The starting design was an antibody Fv set against the major type 1 fimbrial subunit (pilin) of Pseudomonadota.

Target sequence: MKKLNIAFAATTLALILGQQAYAADGTITFNGEVTDVTCTVSAGTGADTTIKLPTVAVSAFGSLANTTAGATPFAISLTGCASTAGALAQPKSVAVYFEPGSNVNANGRLNNTVTTGGATNVDIALYQASANTTPLVLGKIPSAGYSTISSTAPATTMNFLAKYYSTDVAVTSGLVSSNVTYSIVYP

Starting design: VH: QVQLVQSGAEVKKPGSSVKVSCKASGGSFGNDEIHWVRQAPGQGLEWMGGIRLEDGSTDYNQRFKGRVTITADESTSTAYMELSSLRSEDTAVYYCARFLFEVEDFILFQYWGQGTLVTVSS VL: DIVMTQTPLSLSVTPGQPASISCRSSQSLLRSDGKNALHWYLQKPGQSPQLLIYFGSNRASGVPDRFSGSGSGTDFTLKISRVEAEDVGVYYCMQIFKLPHTFGQGTKLEIK

In silico complex, binder last:
């Protein structure tokens, strides 16, 4: 057992009591859950898919920054949802978590990964289809846009849009490519 | 026919704010932009900022250092420009201009309001 | 900021004679799609500005064909082949290549 170095009166007591008395600046609380729910996930032809954005003209971005073009729908579907104990006894909320990664930038959008011959001043932004003017912040746990699965509806489809997003007026022409990993979460 | 009608002339004291309105009729509110340009007496044109009507996103000329705020109300087809902390140098005619993007090219039609004189004096 | 320099700052033209106005930018306005991000406006006395030429060379709707725009990159020209009395006013070039958008100083055209 380590012995206390209570050598000096108030100062030594304050050091020991200071360690005891409280010095925390705050509390970080972590809450979570591990569930036995499983679903088959599809983003088109499988869990992995490629979404072809349309070719858009530079002029589509107008004369201001922070504008969008080329809205392209995509969907992530869940089927065969069940728990290991059998059918879902109660309805469950589900959402898509677009994960942080090297292509997710500080603004929560996707960087163009094409360096040589790539377009500049343009990102890819993702949206829930039902909220097509409020971009998702990729890399953050979703707080909205939940869907529901149950024993009577063990499937759902979550609909999204991908858009080119200008970061400056002077968008340059070129190729655009990016990617993001996703997982299904049960909020 | 697209028309832009601005609010009437104003006389303001230094340090106060002014809010100029710009009501649009005709055209669509899709990807259109409303830009604000001012012209001091005997001077040229100075771009102040703009707003994209579809999503309300804004860009400003940093010369105004956050004194300008541009907003729009789609339900009334009205854009607003507010200039705060007024100085005598802000005496100018303030114009709104609408860029229409309903055709293939970036800007095929532009329409300007009649202008609003703002006079800043003690 | 991109500086737009117009020359001349004023000119006096006999009706029926040509006029030419130059606009020079401090950096290229040529976009990657081949369009020049440069517009020309006319402000007639007591009126709001009106668009004459967009993207360097395209006439706006309703603009007479005696107006033409040319040039690319940093050097642009507005020409009026035969000046008429209604052409009196101040001509501005404007760049839309980069924020903040900026105008030339203006060229006052008078009839003499």
């Amino acid at each position: 057992m380590k012995k206390l170095n209570i050598a000096f009166a108030a100062t030594t007591l304050a050091l020991i009591l200071g360690q005891q008395a409280y010095a925390a600046d705050g509390t970080i609380t972590f809450n979570g859950e591990v569930t036995d729910v499983t679903c088959t996930v599809s983003a088109g032809t499988g869990a992995d898919t490629t979404i072809k954005l349309p070719t858009v003209a530079v002029s589509a971005f107008g004369s201001l920054a922070n504008t969008t073009a080329g809205a392209t729908p995509f969907a992530i579907s869940l089927t065969g949802c069940a728990s290991t104990a059998g059918a879902l006894a109660q309805p469950k909320s589900v959402a898509v978590y677009f994960e942080p990664g090297s292509n997710v930038n500080a603004n929560g959008r996707l960087n163009n990964t094409v360096t040589t011959g790539g377009a500049t001043n343009v990102d890819i932004a993702l949206y829930q289809a039902s909220a097509n003017t409020t971009p998702l912040v990729l890399g953050k746990i979703p707080s909205a846009g939940y869907s529901t699965i149950s024993s009577t509806a063990p499937a759902t489809t979550m609909n999204f849009l991908a858009k080119y997003y200008s970061t400056d007026v002077a968008v340059t022409s070129g190729l655009v490519s990016s990617n993001v990993t996703y997982s299904i979460v049960y909020p | 026919q697209v028309q832009l009608v601005q609010s009437g002339a104003e006389v303001k004291k230094p340090g106060s704010s002014v809010k100029v309105s710009c009501k649009a009729s005709g055209g669509s509110f899709g990807n259109d932009e409303i830009h604000w340009v001012r012209q001091a007496p005997g001077q040229g044109l100075e771009w102040m900022g703009g707003i994209r009507l579809e999503d309300g996103s804004t860009d400003y000329n940093q010369r105004f250092k956050g004194r300008v705020t541009i907003t729009a109300d789609e339900s009334t087809s009205t854009a607003y420009m507010e200039l705060s902390s007024l100085r005598s140098e802000d005496t100018a005619v303030y114009y709104c201009a609408r860029f229409l993007f309903e055709v293939e090219d970036f800007i095929l039609f532009q329409y300007w309001g009649q202008g609003t004189l703002v006079t800043v004096s003690s | 900021d991109i500086v737009m320099t117009q020359t001349p700052l004023s000119l006096s033209v006999t009706p029926g004679q040509p006029a030419s106005i130059s606009c020079r930018s401090s950096q290229s306005l040529l976009r990657s799609d081949g369009k020049n991000a440069l517009h020309w406006y006319l402000q007639k006395p007591g009126q709001s500005p009106q668009l004459l030429i967009y993207f360097g060379s395209n006439r706006a709707s309703g603009v007479p064909d005696r107006f033409s725009g040319s040039g690319s990159g940093t050097d642009f020209t507005l020409k009026i082949s035969r000046v008429e009395a209604e052409d009196v006013g101040v001509y501005y070039c404007m760049q839309i290549f980069k924020l903040p958008h900026t105008f030339g100083q203006g060229t006052k055209l008078e009839i003499k």

Binder residues carry H: or L: for the heavy or light chain, target residues have no prefix, and numbering is sequential along each chain. All structures and effects on binding were predicted, so they are plausible estimates and not measurements.

The Fv sat over the target loop from Gly62 to Ala65. H:Glu33, H:His35 and L:His101 hydrogen-bonded to Ser63, while H:Asp59 lay against Leu64 and Ala65. The light chain also met a second stretch, at Val169, Thr172 and Ser173. Each variant was built on and compared with the reference, meaning the best design so far, and only swaps that yielded a new reference were carried forward.

## Variant 1: H:Phe99 and L:Leu99

This variant had glutamate in place of H:Phe99, which grazed Ser63, and lysine in place of L:Leu99, which rested on Val169. It was predicted to bind much more weakly, and no reliable pose emerged. Trading two hydrophobic side chains for charges may have cost packing and made the interface harder to desolvate.

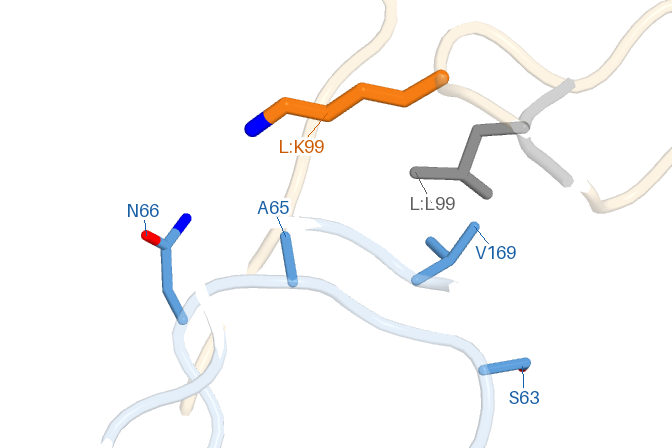
Lysine in place of L:Leu99, with the old side chain gray, the new one orange, and target residues Ser63, Ala65, Asn66 and Val169 blue. The close-ups each come from a single predicted structure, whose polar contacts are dashed; the description keeps to bonds found in a majority of the models.

## Variant 2: L:Asp33 and L:Ile96

Histidine went in place of L:Asp33 and valine in place of L:Ile96, residues that only brushed Val58 and Val169, respectively. The pair was expected to hurt. The variant could not be placed with confidence, and such faint original contacts did not explain the loss.

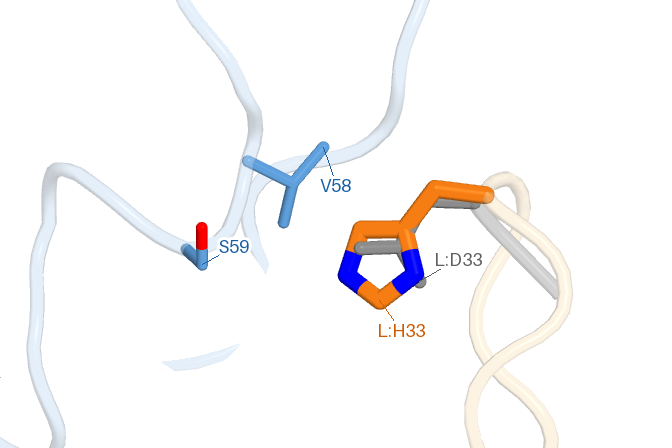
Histidine in place of L:Asp33 near Val58 and Ser59, with the variant laid onto the reference pose.

## Variant 3: H:Ser57 and H:Phe101

Next came methionine in place of H:Ser57, at the fringe of Ala65 and Asn66, and glutamine in place of H:Phe101, which lay on Gly62. The calculation disfavored the combination and left its pose uncertain. Methionine may have been too long for its site, or the lost ring may have mattered.

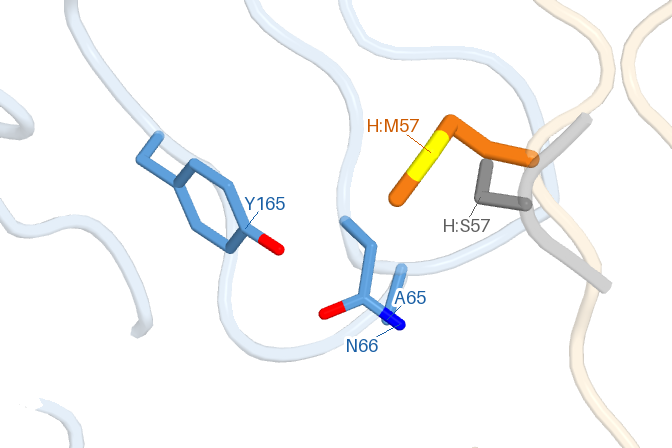
Methionine in place of H:Ser57, with Ala65, Asn66 and Tyr165.

## Variant 4: H:Glu33 and H:Ile51

The swaps were phenylalanine in place of H:Glu33 and leucine in place of H:Ile51. The glutamate had hydrogen-bonded to both backbone and side chain of Ser63 and pressed against Ser63 and Leu64; the isoleucine scarcely reached Leu64. Together they were predicted to destabilize the complex severely. No dependable pose resulted, but a phenyl ring cannot replace a carboxylate's hydrogen bonds, which made it the likelier cause.

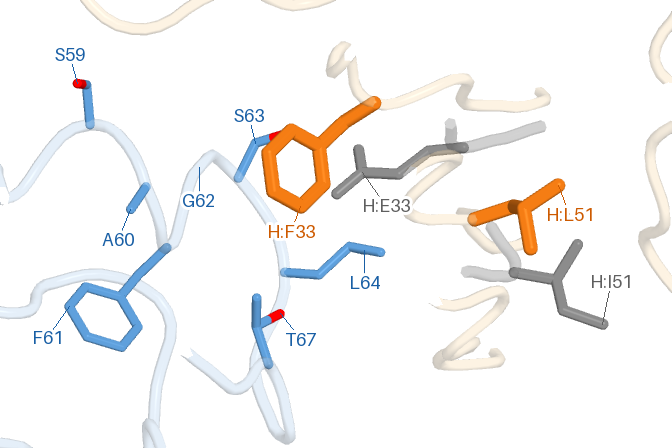
Phenylalanine in place of H:Glu33 and leucine in place of H:Ile51, with Ser59 through Leu64 and Thr67.

## Variant 5: H:Glu33 and L:Phe97

Phenylalanine in place of H:Glu33, the partner of Ser63, now came with tryptophan in place of L:Phe97, which skimmed Val169 and Ala170. The result was computed to be strongly unfavorable, with no settled pose. Two large losses sharing one swap pointed toward the glutamate, although neither isolated it.

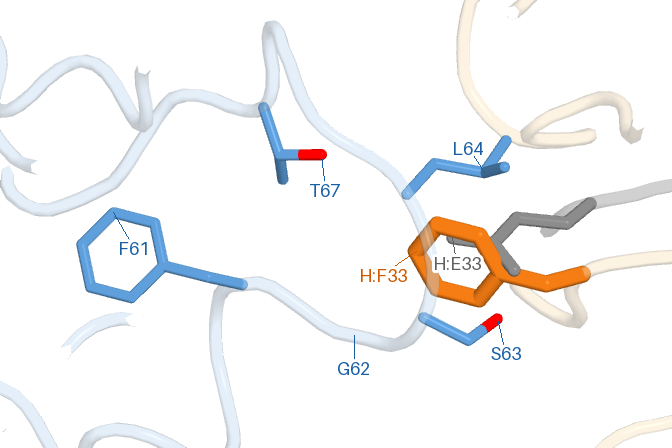
Phenylalanine in place of H:Glu33, with Phe61 through Leu64 and Thr67.

## Variant 6: H:Phe99 and H:Phe101

Arginine stood in place of H:Phe99, which grazed Ser63, and tyrosine in place of H:Phe101, which covered Gly62. Predicted binding was about unchanged. The arginine just reached Gly62 and Ser63, and the tyrosine held no steady contact, while L:Leu99 gained packing with Leu64 and a backbone hydrogen bond to Asp168. Gains and losses may have cancelled, and a charge at heavy-chain position 99 was apparently not harmful in itself.

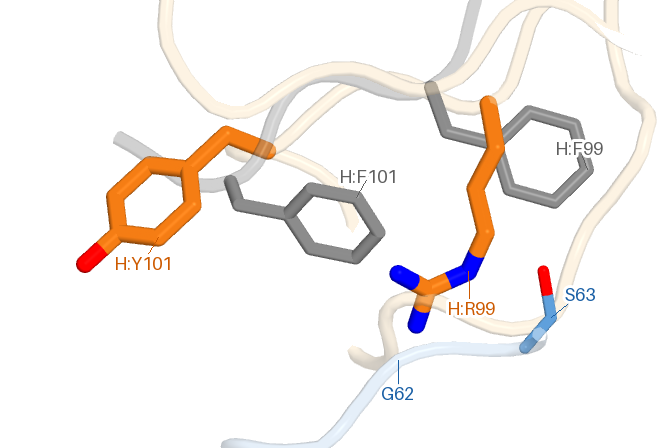
Tyrosine in place of H:Phe101 and arginine in place of H:Phe99, with Gly62 and Ser63.

## Variant 7: H:Gly50 and H:Ser57

This variant put alanine in place of H:Gly50, marginally in contact with Leu64, and aspartate in place of H:Ser57, beside Ala65 and Asn66. The swaps were expected to hurt badly, and the new contacts could not be trusted. Perhaps there was no room for a methyl group near Leu64, or the added carboxylate was repelled by H:Asp55 and H:Asp59.

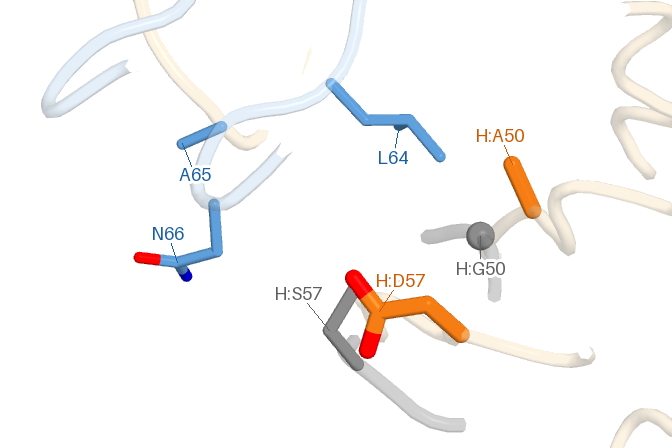
Aspartate in place of H:Ser57 and alanine in place of H:Gly50, with Leu64, Ala65 and Asn66.

## Variant 8: H:Asp55 and L:His101

Histidine in place of H:Asp55 accompanied tryptophan in place of L:His101. The aspartate had only brushed Asn66, whereas L:His101 had bonded to the Ser63 backbone and nestled against Ser63 and Val169. Much weaker binding was predicted, without a credible pose. The larger indole probably could not reproduce the histidine's fit between the two target segments.

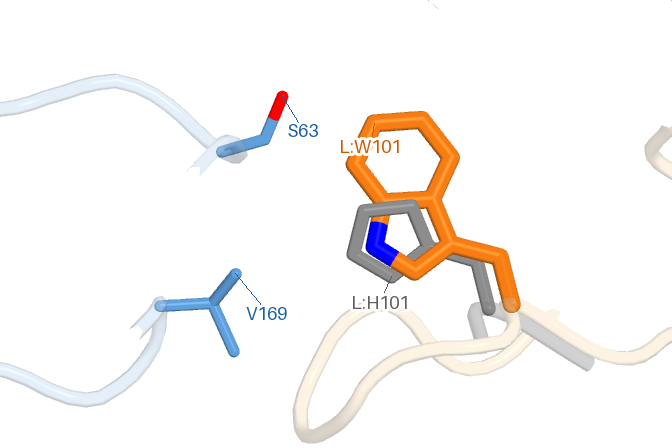
Tryptophan in place of L:His101, with Ser63 and Val169.

## Variant 9: H:Phe106 and L:Phe97

Threonine went in place of H:Phe106, which leaned on Ser59, and methionine in place of L:Phe97, at the edge of Val169 and Ala170. The calculation had no real preference between this variant and the reference. Methionine settled against Ala170, but threonine made no lasting contact and H:Phe101 left Gly62, so one gain may have offset two peripheral losses.

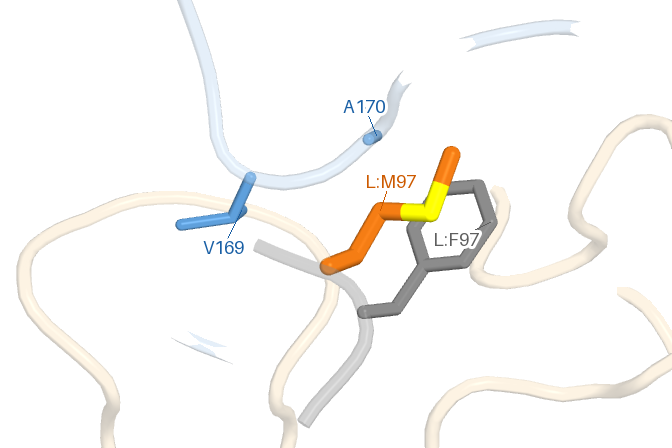
Methionine in place of L:Phe97, with Val169 and Ala170.

## Variant 10: H:Gly50 and H:Asp59

Alanine in place of H:Gly50, near Leu64, was paired with tryptophan in place of H:Asp59, which lay against Leu64 and Ala65 and bonded to the Ala65 backbone. This was computed to be highly unfavorable, and the pose was unresolved. Tryptophan would remove a hydrogen-bond acceptor, and either swap could have crowded Leu64.

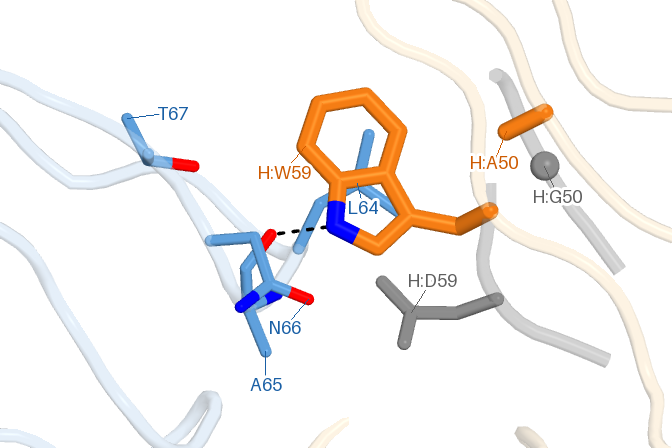
Tryptophan in place of H:Asp59 and alanine in place of H:Gly50, with Leu64 through Thr67.

## Variant 11: H:Glu33 and H:Asp59

With tyrosine in place of H:Glu33 and tryptophan in place of H:Asp59, the backbone partners of Ser63 and Ala65 changed together. The calculation heavily disfavored the variant and found no convincing placement. As with the earlier aromatic swaps here, bulky rings seemed poor substitutes for carboxylates that can accept hydrogen bonds from backbone amides.

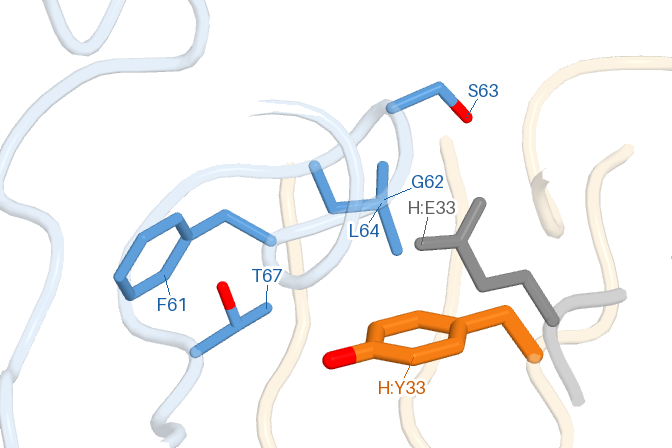
Tyrosine in place of H:Glu33, laid onto the reference pose, with Phe61 through Leu64 and Thr67.

## Variant 12: H:Leu53 and H:Phe99

The swaps were proline in place of H:Leu53, which had no steady target contact, and tryptophan in place of H:Phe99, which grazed Ser63. The variant was predicted to bind more tightly and became the reference, carrying both swaps forward.

Tryptophan now packed against Ser63. Proline stayed off the target, but nearby H:Asp55 gained a hydrogen bond to the Thr68 backbone. The indole may have filled spare space while proline shaped CDR-H2, though their contributions could not be separated.

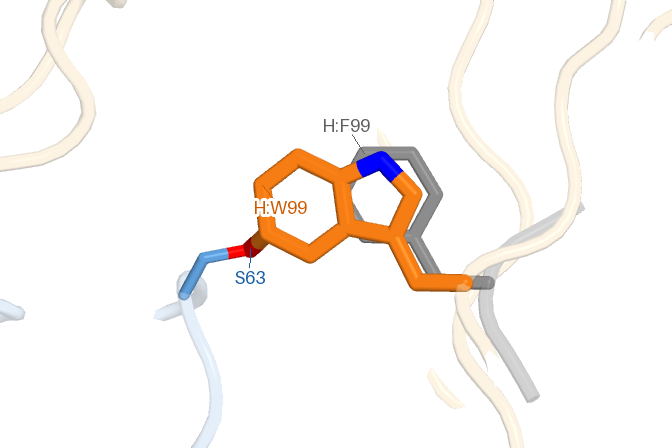
Tryptophan in place of H:Phe99, with Ser63.

## Variant 13: H:Ser57 and L:His101

Asparagine went in place of H:Ser57, which by now rested on Asn66 and Thr67, and serine in place of L:His101, the bridge between Ser63 and Val169. The pair was predicted to destabilize the complex greatly.

The pose shifted. Asparagine bonded to Thr67 and the Ala65 backbone, but serine lost Ser63 and hardly reached Val169. H:Arg52 lost its packing with Thr67, H:Asp59 its packing with Ala65, and H:Asp55 its bond to the Thr68 backbone. New light-chain contacts with Thr172 and Asp168 apparently could not compensate for a loosened hold on the central loop.

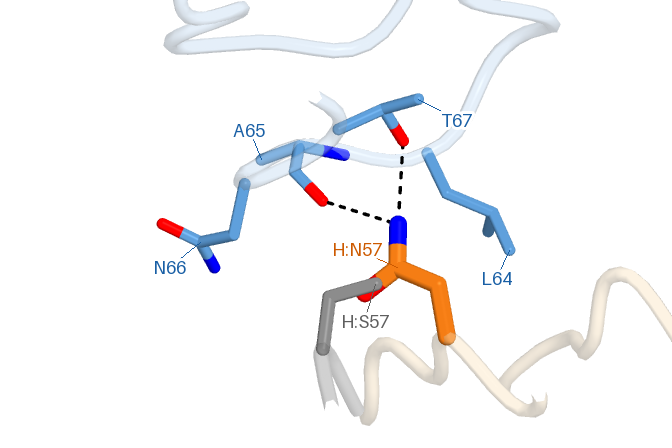
Asparagine in place of H:Ser57, with Leu64 through Thr67.

## Variant 14: H:Ser57 and H:Phe109

This variant had alanine in place of H:Ser57, against Asn66 and Thr67, and lysine in place of H:Phe109, which made no consistent target contact. It was strongly favored by the calculation, and both swaps passed into the new reference.

Alanine kept the serine's packing, and lysine stayed off the target. H:Asp55 gained contact with Thr67, while Ser59 picked up packing from H:Val103 and a hydrogen bond from L:Arg31. Ser63 lost its side-chain bonds to H:Glu33 and H:His35 and its packing with L:His101. A methyl group may be cheaper to bury than a hydroxyl, and lysine may have repositioned CDR-H3, but neither swap was tested alone.

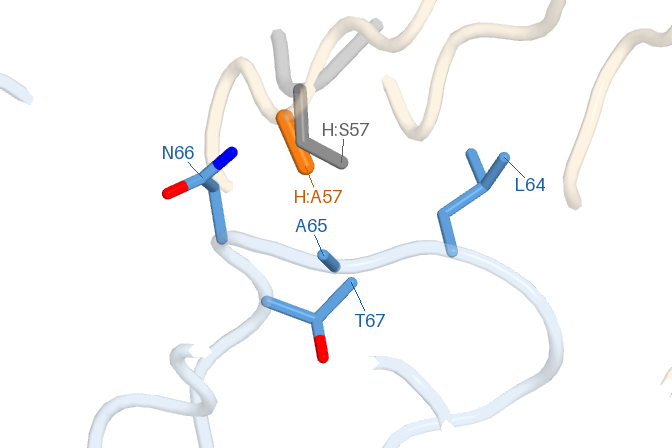
Alanine in place of H:Ser57, with Leu64 through Thr67.

## Variant 15: H:Arg52 and H:Asp55

Tyrosine in place of H:Arg52 came with asparagine in place of H:Asp55. The arginine had bonded to the Ala60 and Thr68 backbones and lain along Thr67; the aspartate had touched both threonines and bonded to the backbone and side chain of Thr68. The change was computed to be unfavorable.

Tyrosine kept only the Thr67 packing, and asparagine bonded to the Asn66 backbone instead. H:Ala57 left Thr67 and L:Phe97 left Ala170. The lost hydrogen bonds probably outweighed fresh contacts elsewhere with Ala60, Leu64 and Thr133.

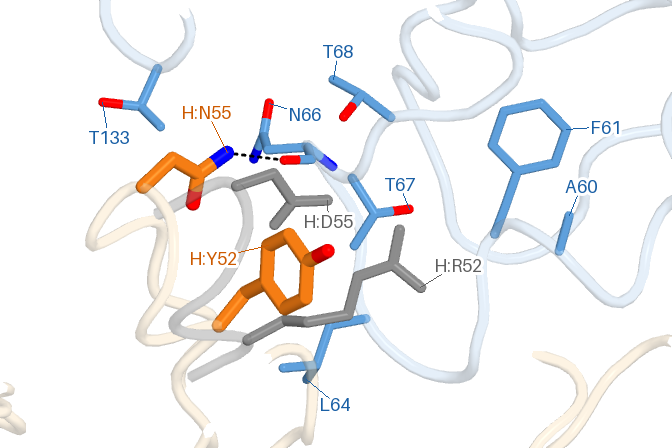
Tyrosine in place of H:Arg52 and asparagine in place of H:Asp55, with Ala60, Phe61, Leu64, Asn66 through Thr68, and Thr133.

## Variant 16: H:Asp55 and L:His101

Serine stood in place of H:Asp55, the partner of Thr67 and Thr68, and asparagine in place of L:His101, which held the Ser63 backbone and touched Val169. The variant was predicted to bind far more weakly.

Serine merely brushed Thr133, and asparagine Ser63. H:Arg52 lost both backbone bonds and H:Ala57 left Thr67, although H:Glu33 gained a bond to the Leu64 backbone. The smaller side chains likely fell short of their partners, unsettling neighboring contacts too.

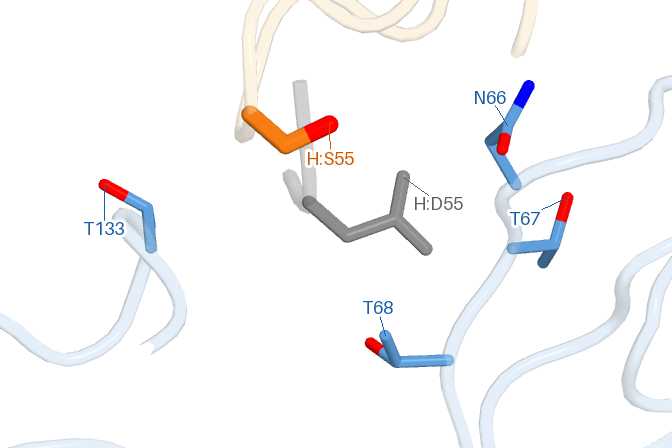
Serine in place of H:Asp55, with Asn66, Thr67, Thr68 and Thr133.

## The resulting design and what the predictions favored

Variant 14 was the best overall, with proline in place of H:Leu53, alanine in place of H:Ser57, tryptophan in place of H:Phe99 and lysine in place of H:Phe109. It was predicted to bind far more tightly than the start, with moderate confidence in the modelled interface.

Final design: VH: QVQLVQSGAEVKKPGSSVKVSCKASGGSFGNDEIHWVRQAPGQGLEWMGGIRPEDGATDYNQRFKGRVTITADESTSTAYMELSSLRSEDTAVYYCARWLFEVEDFILKQYWGQGTLVTVSS VL: DIVMTQTPLSLSVTPGQPASISCRSSQSLLRSDGKNALHWYLQKPGQSPQLLIYFGSNRASGVPDRFSGSGSGTDFTLKISRVEAEDVGVYYCMQIFKLPHTFGQGTKLEIK

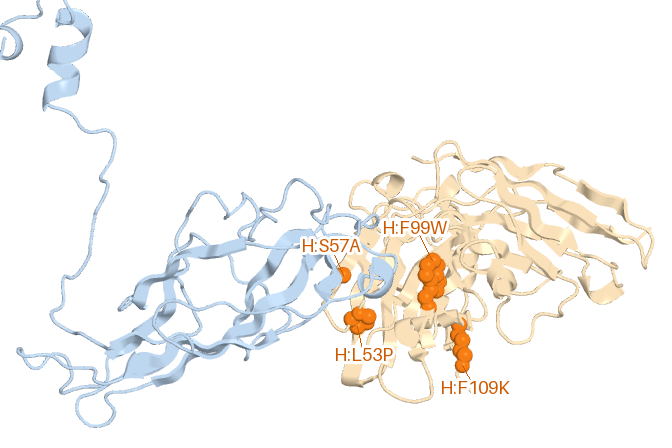
The whole final complex, with the target pale blue, the binder pale orange, and side chains that differ from the start as orange spheres.

The predictions favored polar side chains that reached the target's backbone between Ala60 and Thr68: H:Glu33 and L:His101 at Ser63, H:Asp59 at Ala65, H:Asp55 at Thr68, and H:Arg52 at Ala60 and Thr68. Bonds to the Ser63 hydroxyl appeared more dispensable. Around this core, the preferred design had a small alanine at heavy-chain position 57, a broad tryptophan at heavy-chain position 99, and hydrophobic L:Leu99 and L:Phe97 over Val169 and Ala170.

The calculation disfavored variants with aromatic rings replacing H:Glu33, H:Arg52 or H:Asp59, with either larger or smaller residues replacing L:His101, or without the carboxylate of H:Asp55. The same held for those enlarging H:Gly50 or H:Ser57. Because every swap came paired with another, these preferences remain inferences, firmest where several variants agreed.